# A nanobody against the helical face of an FCD domain

The target, an FCD domain-containing protein from Streptosporangiaceae: MLDLYRVRRVLEGAAVRRKPSEEALTVIKEAVAEARRAAAQDDWQRVGTANIRFHQTLVSLNESPRIDEAMRQLLAELRLVFHVMENPRAFHEPFIERNLTLIGLIESGRPEEAAAYLDDYLDHAERLLIHAYEPNR

The starting nanobody: QVQLVESGGGLVQAGGSLRLSCAASGFTISDSYAAWYRQAPGKEREWVAAITSYRGTTKYADSVKGRFTISRDNAKNTVYLQMNSLKPEDTAVYYCYVNNDKKYWGQGTQVTVSA

Computed backbone of the complex, before any changes:
């Protein structure tokens, strides 16, 4: 579990430093828009699916099919964990606005600021997952 | 009462050092993202350095890497920016920023680096 976030920090950290094409930005922004629509309908499973799509699309900025496949497998593991959570809202809701902020930093061409924000983002995500997975802590 | 208060700014000659402090009151910084920004006259506010919430990972703008160090002292509820090898282009108002579900900005402290 912990190594999974180590890989995420490497792959996603590199991705947020790259300048996305207009097409890539459109796909990334649609994932956040879908998460917001799903949240408005109280559909936290769909929010989770949209957040996974956000991260897959983010990593695609590295322009490597091998990285894309590695991330796909990693996100599939996360998806299984999300499906067994008792409170999916608590886990997914905080990241909708954080994803919007991250897009804004990437779009404005602030790569080191985006990387710092992402690193903190992943600290929060990992902490929430560990807490949910090990309830007796 | 909630606030961030920066201190430690001033006038220094090129090559010198300053340590900025950002003391938080009314909330705890221990699990917070903290950053320093700066704004020179006529320029947009620019991100300088950050320290992450839980792992305490530090990040720096390219223009200050190797010269500036951000740190956090949770016992004193304070964030620091150690600025070494200062250059005239470092002249700016420096702002402390903390994010822990709410966004907090300090009032700023002036740093002036003379040739």
């Amino acid at each position: 579990m912990l190594d999974l976030y180590r890989v995420r920090r490497v792959l996603e950290g590199a991705a947020v430093r790259r300048k996305p094409s207009e097409e890539a930005l459109t796909v990334i922004k649609e994932a956040v828009a879908e998460a917001r629509r799903a949240a408005a309908q109280d559909d936290w499973q769909r929010v989770g699916t949209a957040n996974i799509r956000f991260h897959q699309t983010l990593v695609s900025l590295n322009e490597s099919p091998r990285i894309d496949e590695a991330m796909r497998q990693l996100l599939a593991e996360l998806r299984l964990v999300f499906h067994v959570m008792e409170n999916p809202r608590a886990f997914h809701e905080p990241f909708i606005e954080r994803n919007l902020t991250l897009i804004g930093l990437i779009e404005s061409g602030r790569p080191e600021e985006a990387a710092a924000y992402l690193d903190d983002y992943l600290d929060h995500a990992e902490r929430l997952l560990i807490h949910a997975y090990e309830p007796n802590r | 009462q909630v606030q961030l208060v920066e201190s430690g700014g001033g006038l220094v000659q090129a090559g010198g050092s300053l340590r900025l402090s950002c003391a938080a009151s009314g909330f705890t910084i221990s699990d917070s993202y903290a950053a320093w920004y700066r704004q020179a006259p006529g320029k947009e506010r620019e991100w300088v350095a950050a320290i992450t919430s839980y792992r305490g990972t530090t990040k720096y703008a390219d223009s200050v890497k190797g010269r500036f160090t951000i740190s956090r002292d949770n016992a004193k509820n304070t964030v620091y920016l150690q600025m070494n090898s200062l250059k005239p282009e470092d002249t700016a108002v420096y702002y402390c920023y903390v994010n822990n579900d709410k966004k907090y900005w300090g009032q700023g402290t002036q740093v002036t680096v003379s040739a």

The site was a helical, largely acidic surface. Target residues Glu112, Glu113, Asp119, Asp120 and Asp123 lay around the small Ala116, with His124, Arg127, Arg9 and Arg17 nearby. The nanobody met this surface with its CDR1 and CDR2 loops and framework residues Tyr37 and Trp47.

All structures and binding outcomes here were predicted computationally, and none was measured. Residues are numbered sequentially along each chain, without an antibody numbering scheme. Every mutation was made in the nanobody, on the current lead, meaning the best design up to that point.

## CDR2 and the neighbouring Tyr33

Mutating Tyr54 to Asp in CDR2 made predicted binding far weaker. The tyrosine had rested against target Asp123, His124 and Arg127 and hydrogen-bonded to the histidine, whereas the variant could not be placed reliably. Aspartate probably both sacrificed the ring's packing and brought a negative charge too near Asp123.

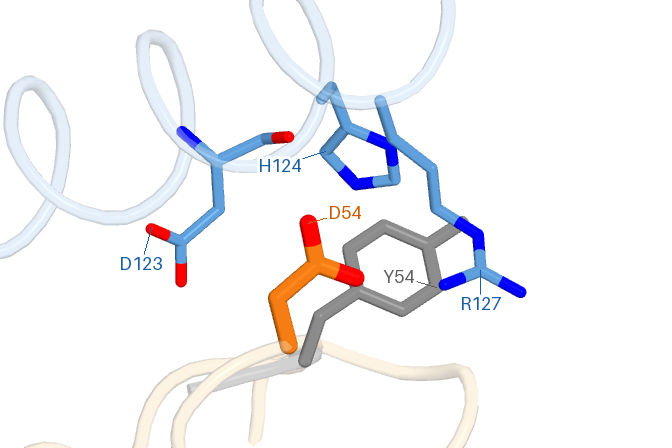
Tyr54 to Asp laid onto the earlier pose, with the old side chain gray, the new one orange, and target Asp123, His124 and Arg127 blue. In every panel, a dashed line is a polar contact in that particular model; the description keeps to bonds found in a majority of the models.

With Ala50 to Ile, also in CDR2, predicted affinity fell sharply. Alanine had only grazed target Ala116, and isoleucine gave no dependable binding geometry. The branched side chain may have needed more room than the gap offered.

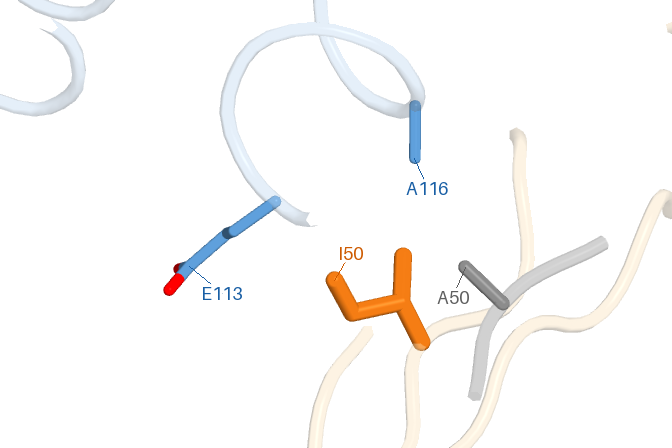
Ala50 to Ile beside target Glu113 and Ala116.

Tyr33 to Leu in CDR1 was computed to be highly unfavorable. The ring had lain across target Ala116 and Asp120, and without it the nanobody's placement became uncertain. Leucine, though hydrophobic, apparently could not replace a flat aromatic surface.

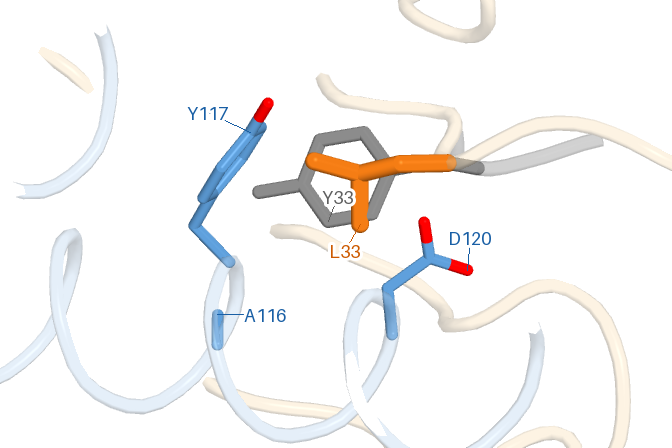
Tyr33 to Leu with target Ala116, Tyr117 and Asp120.

Arg55 to Trp in CDR2 left predicted binding about the same. Arginine had formed a salt bridge with target Asp123 while lying near the like-charged Arg9. Tryptophan kept the backbone hydrogen bond to Asp123, touched target Met1 and hydrogen-bonded to Glu126. Elsewhere, binder Lys59 gained a salt bridge to target Asp119, and binder Tyr54 traded packing against His124 for a backbone hydrogen bond to Asp123. Gains and losses seemed to cancel, and arginine was retained.

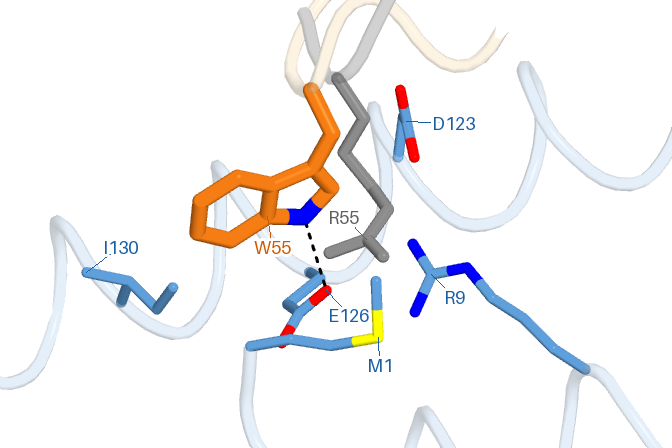
Arg55 to Trp among target Met1, Arg9, Asp123 and Glu126.

Ser53 to Asn in CDR2 was predicted to destabilize the complex severely. Serine had hydrogen-bonded to target Asp120 and His124, with a backbone hydrogen bond to Asp120 as well. No credible complex emerged with asparagine, suggesting little space for a larger side chain.

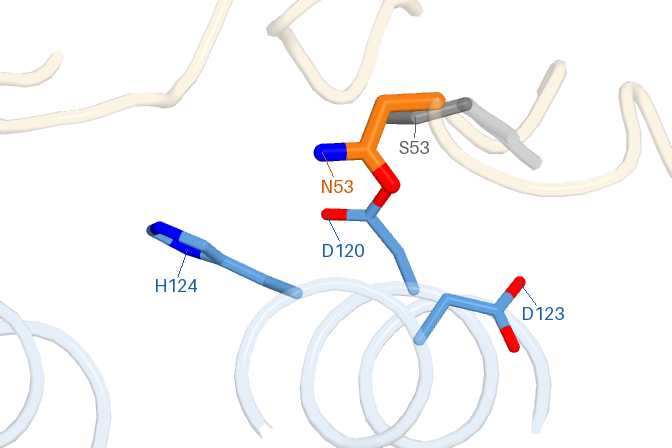
Ser53 to Asn near target Asp120, Asp123 and His124.

A variant combining Ser53 to Tyr, Tyr54 to Lys and Thr57 to Ala had a strongly negative predicted effect. These CDR2 residues had covered the target helix from Asp119, which Thr57 touched, to Arg127. The variant had no trustworthy pose, and the damage could not be assigned to any one mutation.

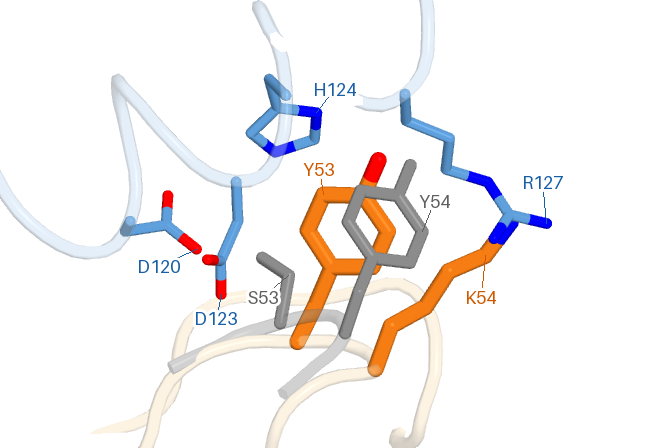
Ser53 to Tyr and Tyr54 to Lys laid onto the earlier pose, with target Asp120, Asp123, His124 and Arg127.

Predicted affinity also dropped steeply with Tyr33 to Arg. The ring's packing against target Ala116 and Asp120 gave way to an ill-defined complex. A positive charge might seem suited to this acidic surface, but together with the leucine result this suggested that the shape of tyrosine mattered more.

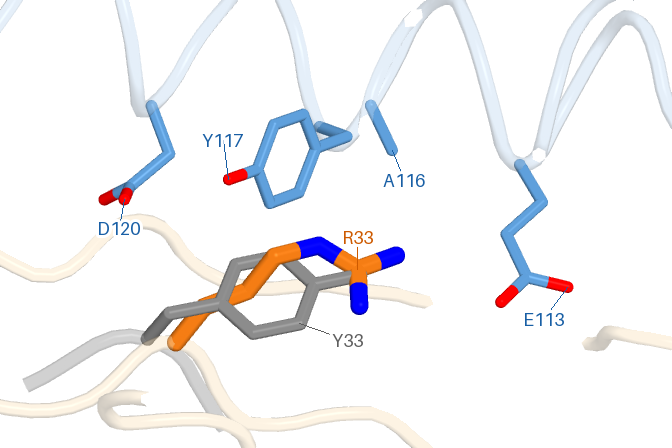
Tyr33 to Arg with target Glu113, Ala116, Tyr117 and Asp120.

## Across CDR1, CDR2 and CDR3

Asp31 to Gly in CDR1 made predicted binding stronger, and this variant replaced the starting design as the current lead. Aspartate had made no lasting contact, and glycine merely brushed target His124, so contacts explained little. Removing a negative charge near an acidic target, or freeing the loop backbone, may have helped.

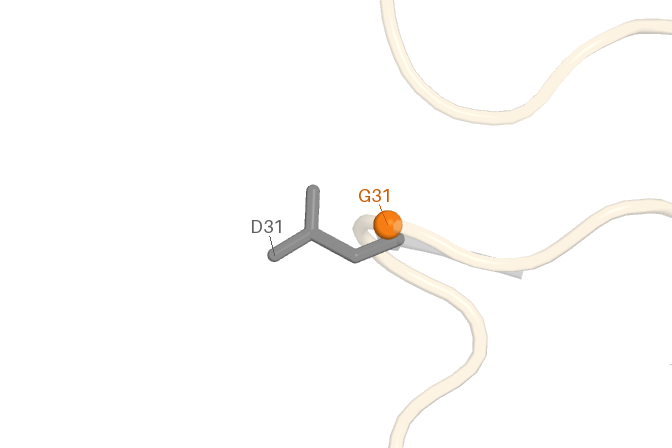
Asp31 to Gly, with no target residue close enough to draw.

Thr52 to Met and Tyr54 to Ser in CDR2, together with Asn100 to Gln in CDR3, were computed to be very unfavorable. Thr52 had sat against target Asp119 and Asp120 and hydrogen-bonded to Asp123, Tyr54 had covered Asp123, His124 and Arg127, and Asn100 had skimmed target Arg98. The variant could not be positioned with confidence. Loss of the ring was a plausible cause, though not an isolated one.

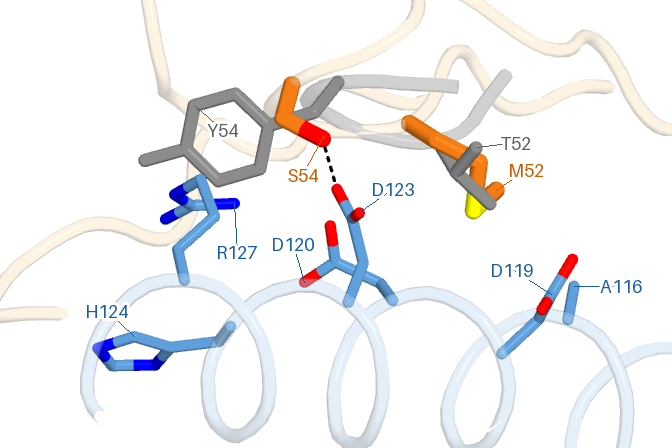
Thr52 to Met and Tyr54 to Ser facing target Asp119, Asp120, Asp123, His124 and Arg127.

The predicted effect of Asn100 to Arg was neutral, and the mutation was set aside. The faint contact with target Arg98 disappeared, and arginine found no steady partner.

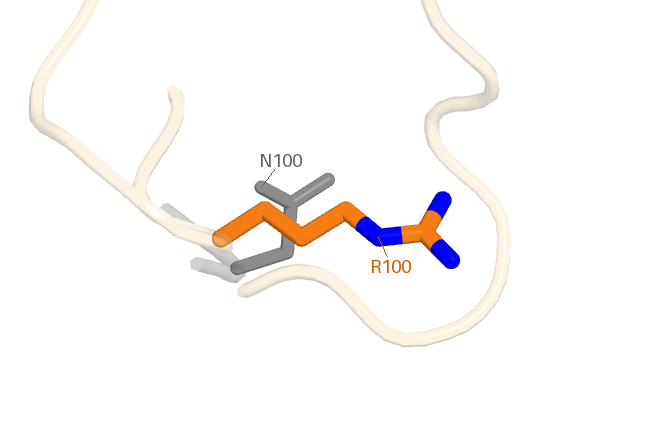
Asn100 to Arg, with no target residue in drawing range.

With Ala34 to Ser in CDR1, Ser53 to Gly in CDR2 and Asn99 to Glu in CDR3, predicted affinity rose greatly, and all three entered the current lead. Asn99 had scarcely reached target Tyr117, but glutamate packed against it, hydrogen-bonded to it and formed a salt bridge with target Arg98. Gly53 kept the backbone hydrogen bond to Asp120 while giving up serine's other bonds, and residue 34 remained out of contact. Binder Tyr33 now also leaned on Tyr117, and binder Lys103 hydrogen-bonded to target Thr101, although Arg55 lost its backbone bond to Asp123. The new charge pair and a closer fit at glycine were both plausible contributors.

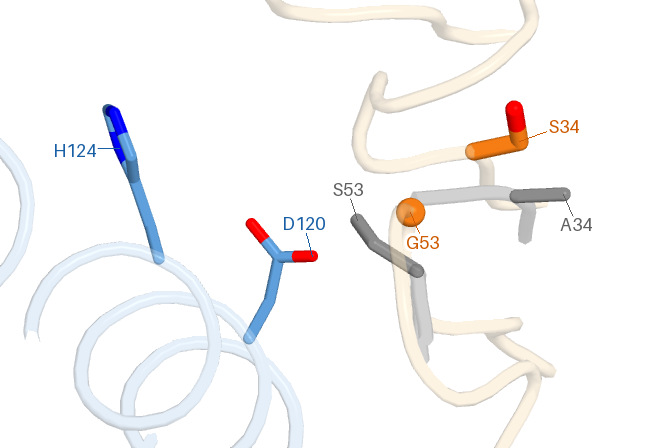
Ser53 to Gly and Ala34 to Ser, with target Asp120 and His124.

Reverting Ser34 to Ala left predicted affinity essentially unchanged, and serine stayed. Neither residue held a target contact. The preceding gain therefore appeared to come from Gly53, Glu99 or both.

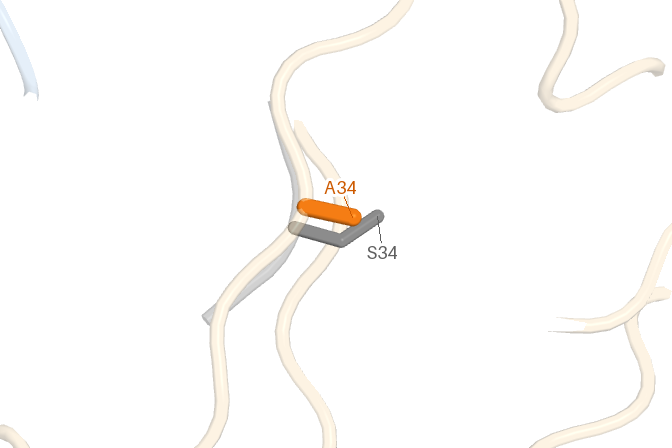
Ser34 to Ala, with no target residue near enough to show.

Predicted binding was much weaker when Arg55 to Tyr, Thr57 to His and Glu99 to Gln were combined. Tyr55 hydrogen-bonded to target Glu126, His57 did so to Asp119, and Gln99 preserved the contacts with Tyr117. However, the salt bridges to target Asp123 and Arg98 were gone. Since position 55 had already tolerated tryptophan, the lost charge at 99 was a reasonable suspect, although the other mutations could not be excluded.

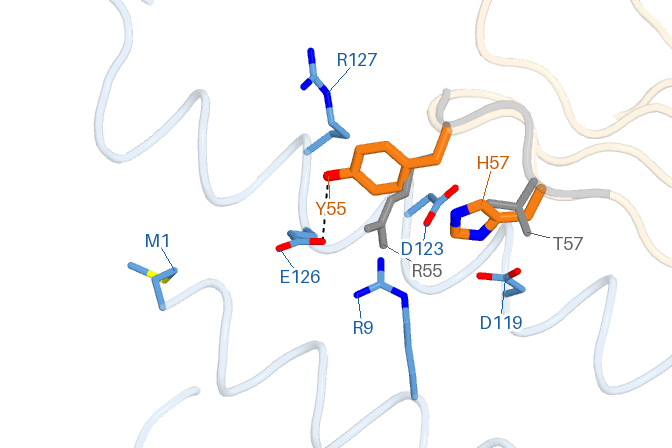
Arg55 to Tyr and Thr57 to His near target Arg9, Asp119, Asp123, Glu126 and Arg127.

## The periphery and the contacts around target Asp123

Asn100 to Arg, now made beside Glu99, was predicted to stabilize the complex and was carried forward. Neither residue at position 100 steadily touched the target, but binder Arg55 regained its backbone hydrogen bond to Asp123, and binder Lys59 formed a salt bridge with Asp119. The benefit seemed indirect, perhaps arising from loop shape or overall charge. As the same mutation had earlier been neutral, it apparently depended on the surrounding sequence.

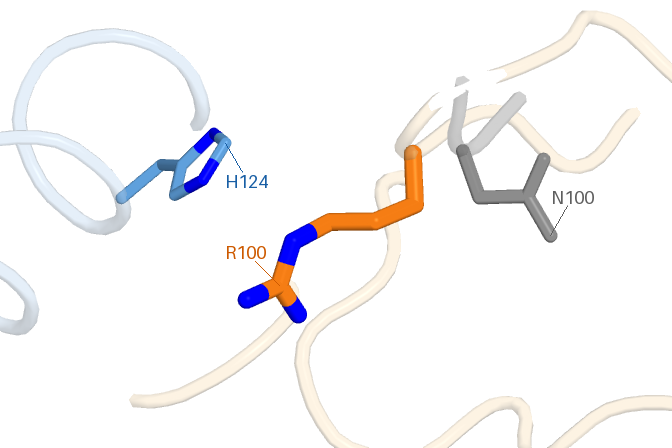
Asn100 to Arg with target His124.

Thr28 to Ser in CDR1 made no appreciable difference to predicted binding and was not adopted. Neither side chain engaged the target, so the missing methyl group presumably mattered little.

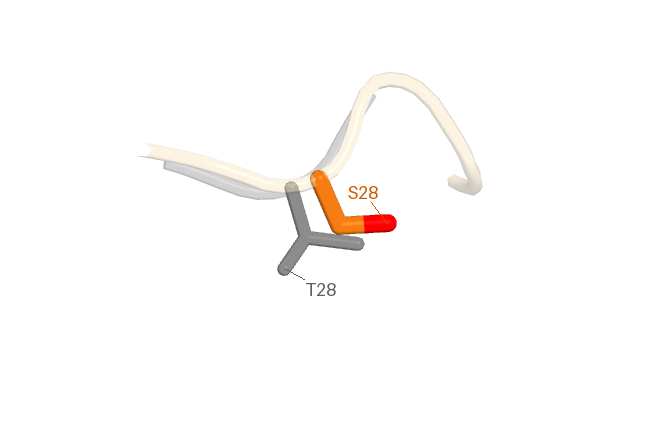
Thr28 to Ser, with no target residue close enough to appear.

Arg55 to Thr was computed to be neutral, leaving the current lead in place. Threonine kept the packing and backbone bond with target Asp123, added a hydrogen bond to it and avoided the like charge of target Arg9. Meanwhile a salt bridge from framework Glu44 to target Arg110 was lost, possibly offsetting those gains.

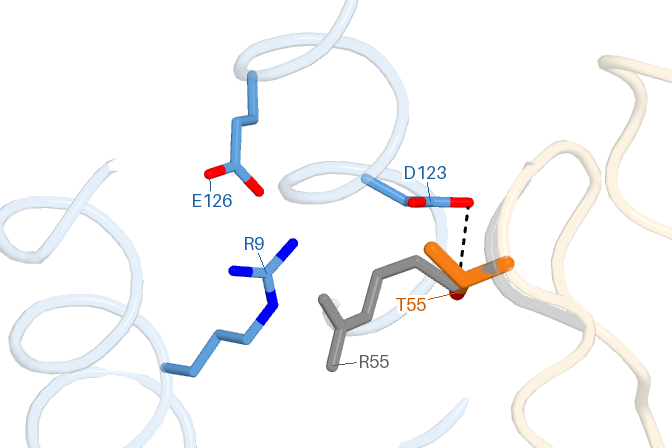
Arg55 to Thr beside target Arg9, Asp123 and Glu126.

For Thr52 to Asp the predicted effect was negative, and threonine was kept. It had nestled against target Asp119, Asp120 and Asp123, whereas aspartate packed only against Asp120 and put its charge near Asp123. Repulsion was the likely cause, though the bridge from binder Glu44 to target Arg110 vanished here too.

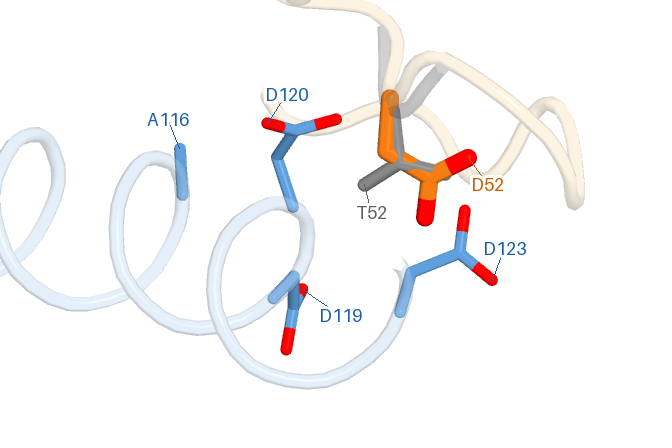
Thr52 to Asp with target Ala116, Asp119, Asp120 and Asp123.

## The whole interface

The best design carried Asp31 to Gly, Ala34 to Ser, Ser53 to Gly, Asn99 to Glu and Asn100 to Arg. Its predicted binding was far stronger than that of the starting nanobody, and its interface was modelled with confidence.

Its sequence: QVQLVESGGGLVQAGGSLRLSCAASGFTISGSYSAWYRQAPGKEREWVAAITGYRGTTKYADSVKGRFTISRDNAKNTVYLQMNSLKPEDTAVYYCYVERDKKYWGQGTQVTVSA

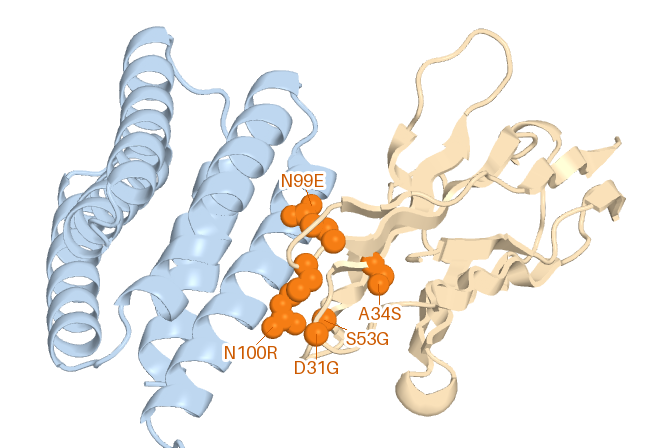
The final complex, with the target pale blue, the nanobody pale orange, and side chains that differ from the start as orange spheres.

The predictions favored a binder that laid tyrosine rings along the acidic helix, Tyr33 on target Tyr117 and Asp120, and Tyr54 on Asp123, His124 and Arg127. Close to the helix they favored small, uncharged binder residues: Ala50, Thr52 and Gly53. Glutamate at 99, introduced together with Gly53, complemented target Arg98 and Tyr117. Binder Tyr37, Glu44, Trp47, Lys59 and Lys103 supplied further contacts but were never varied. At the periphery, Gly31 was preferred, as was Arg100 in the later sequence, while positions 28, 34 and 55 tolerated the single mutations tried.

The predictions argued against replacing either interface tyrosine in the loops, adding bulk at 50 or 53, or placing aspartate at 52 or 54, opposite the target's own carboxylates.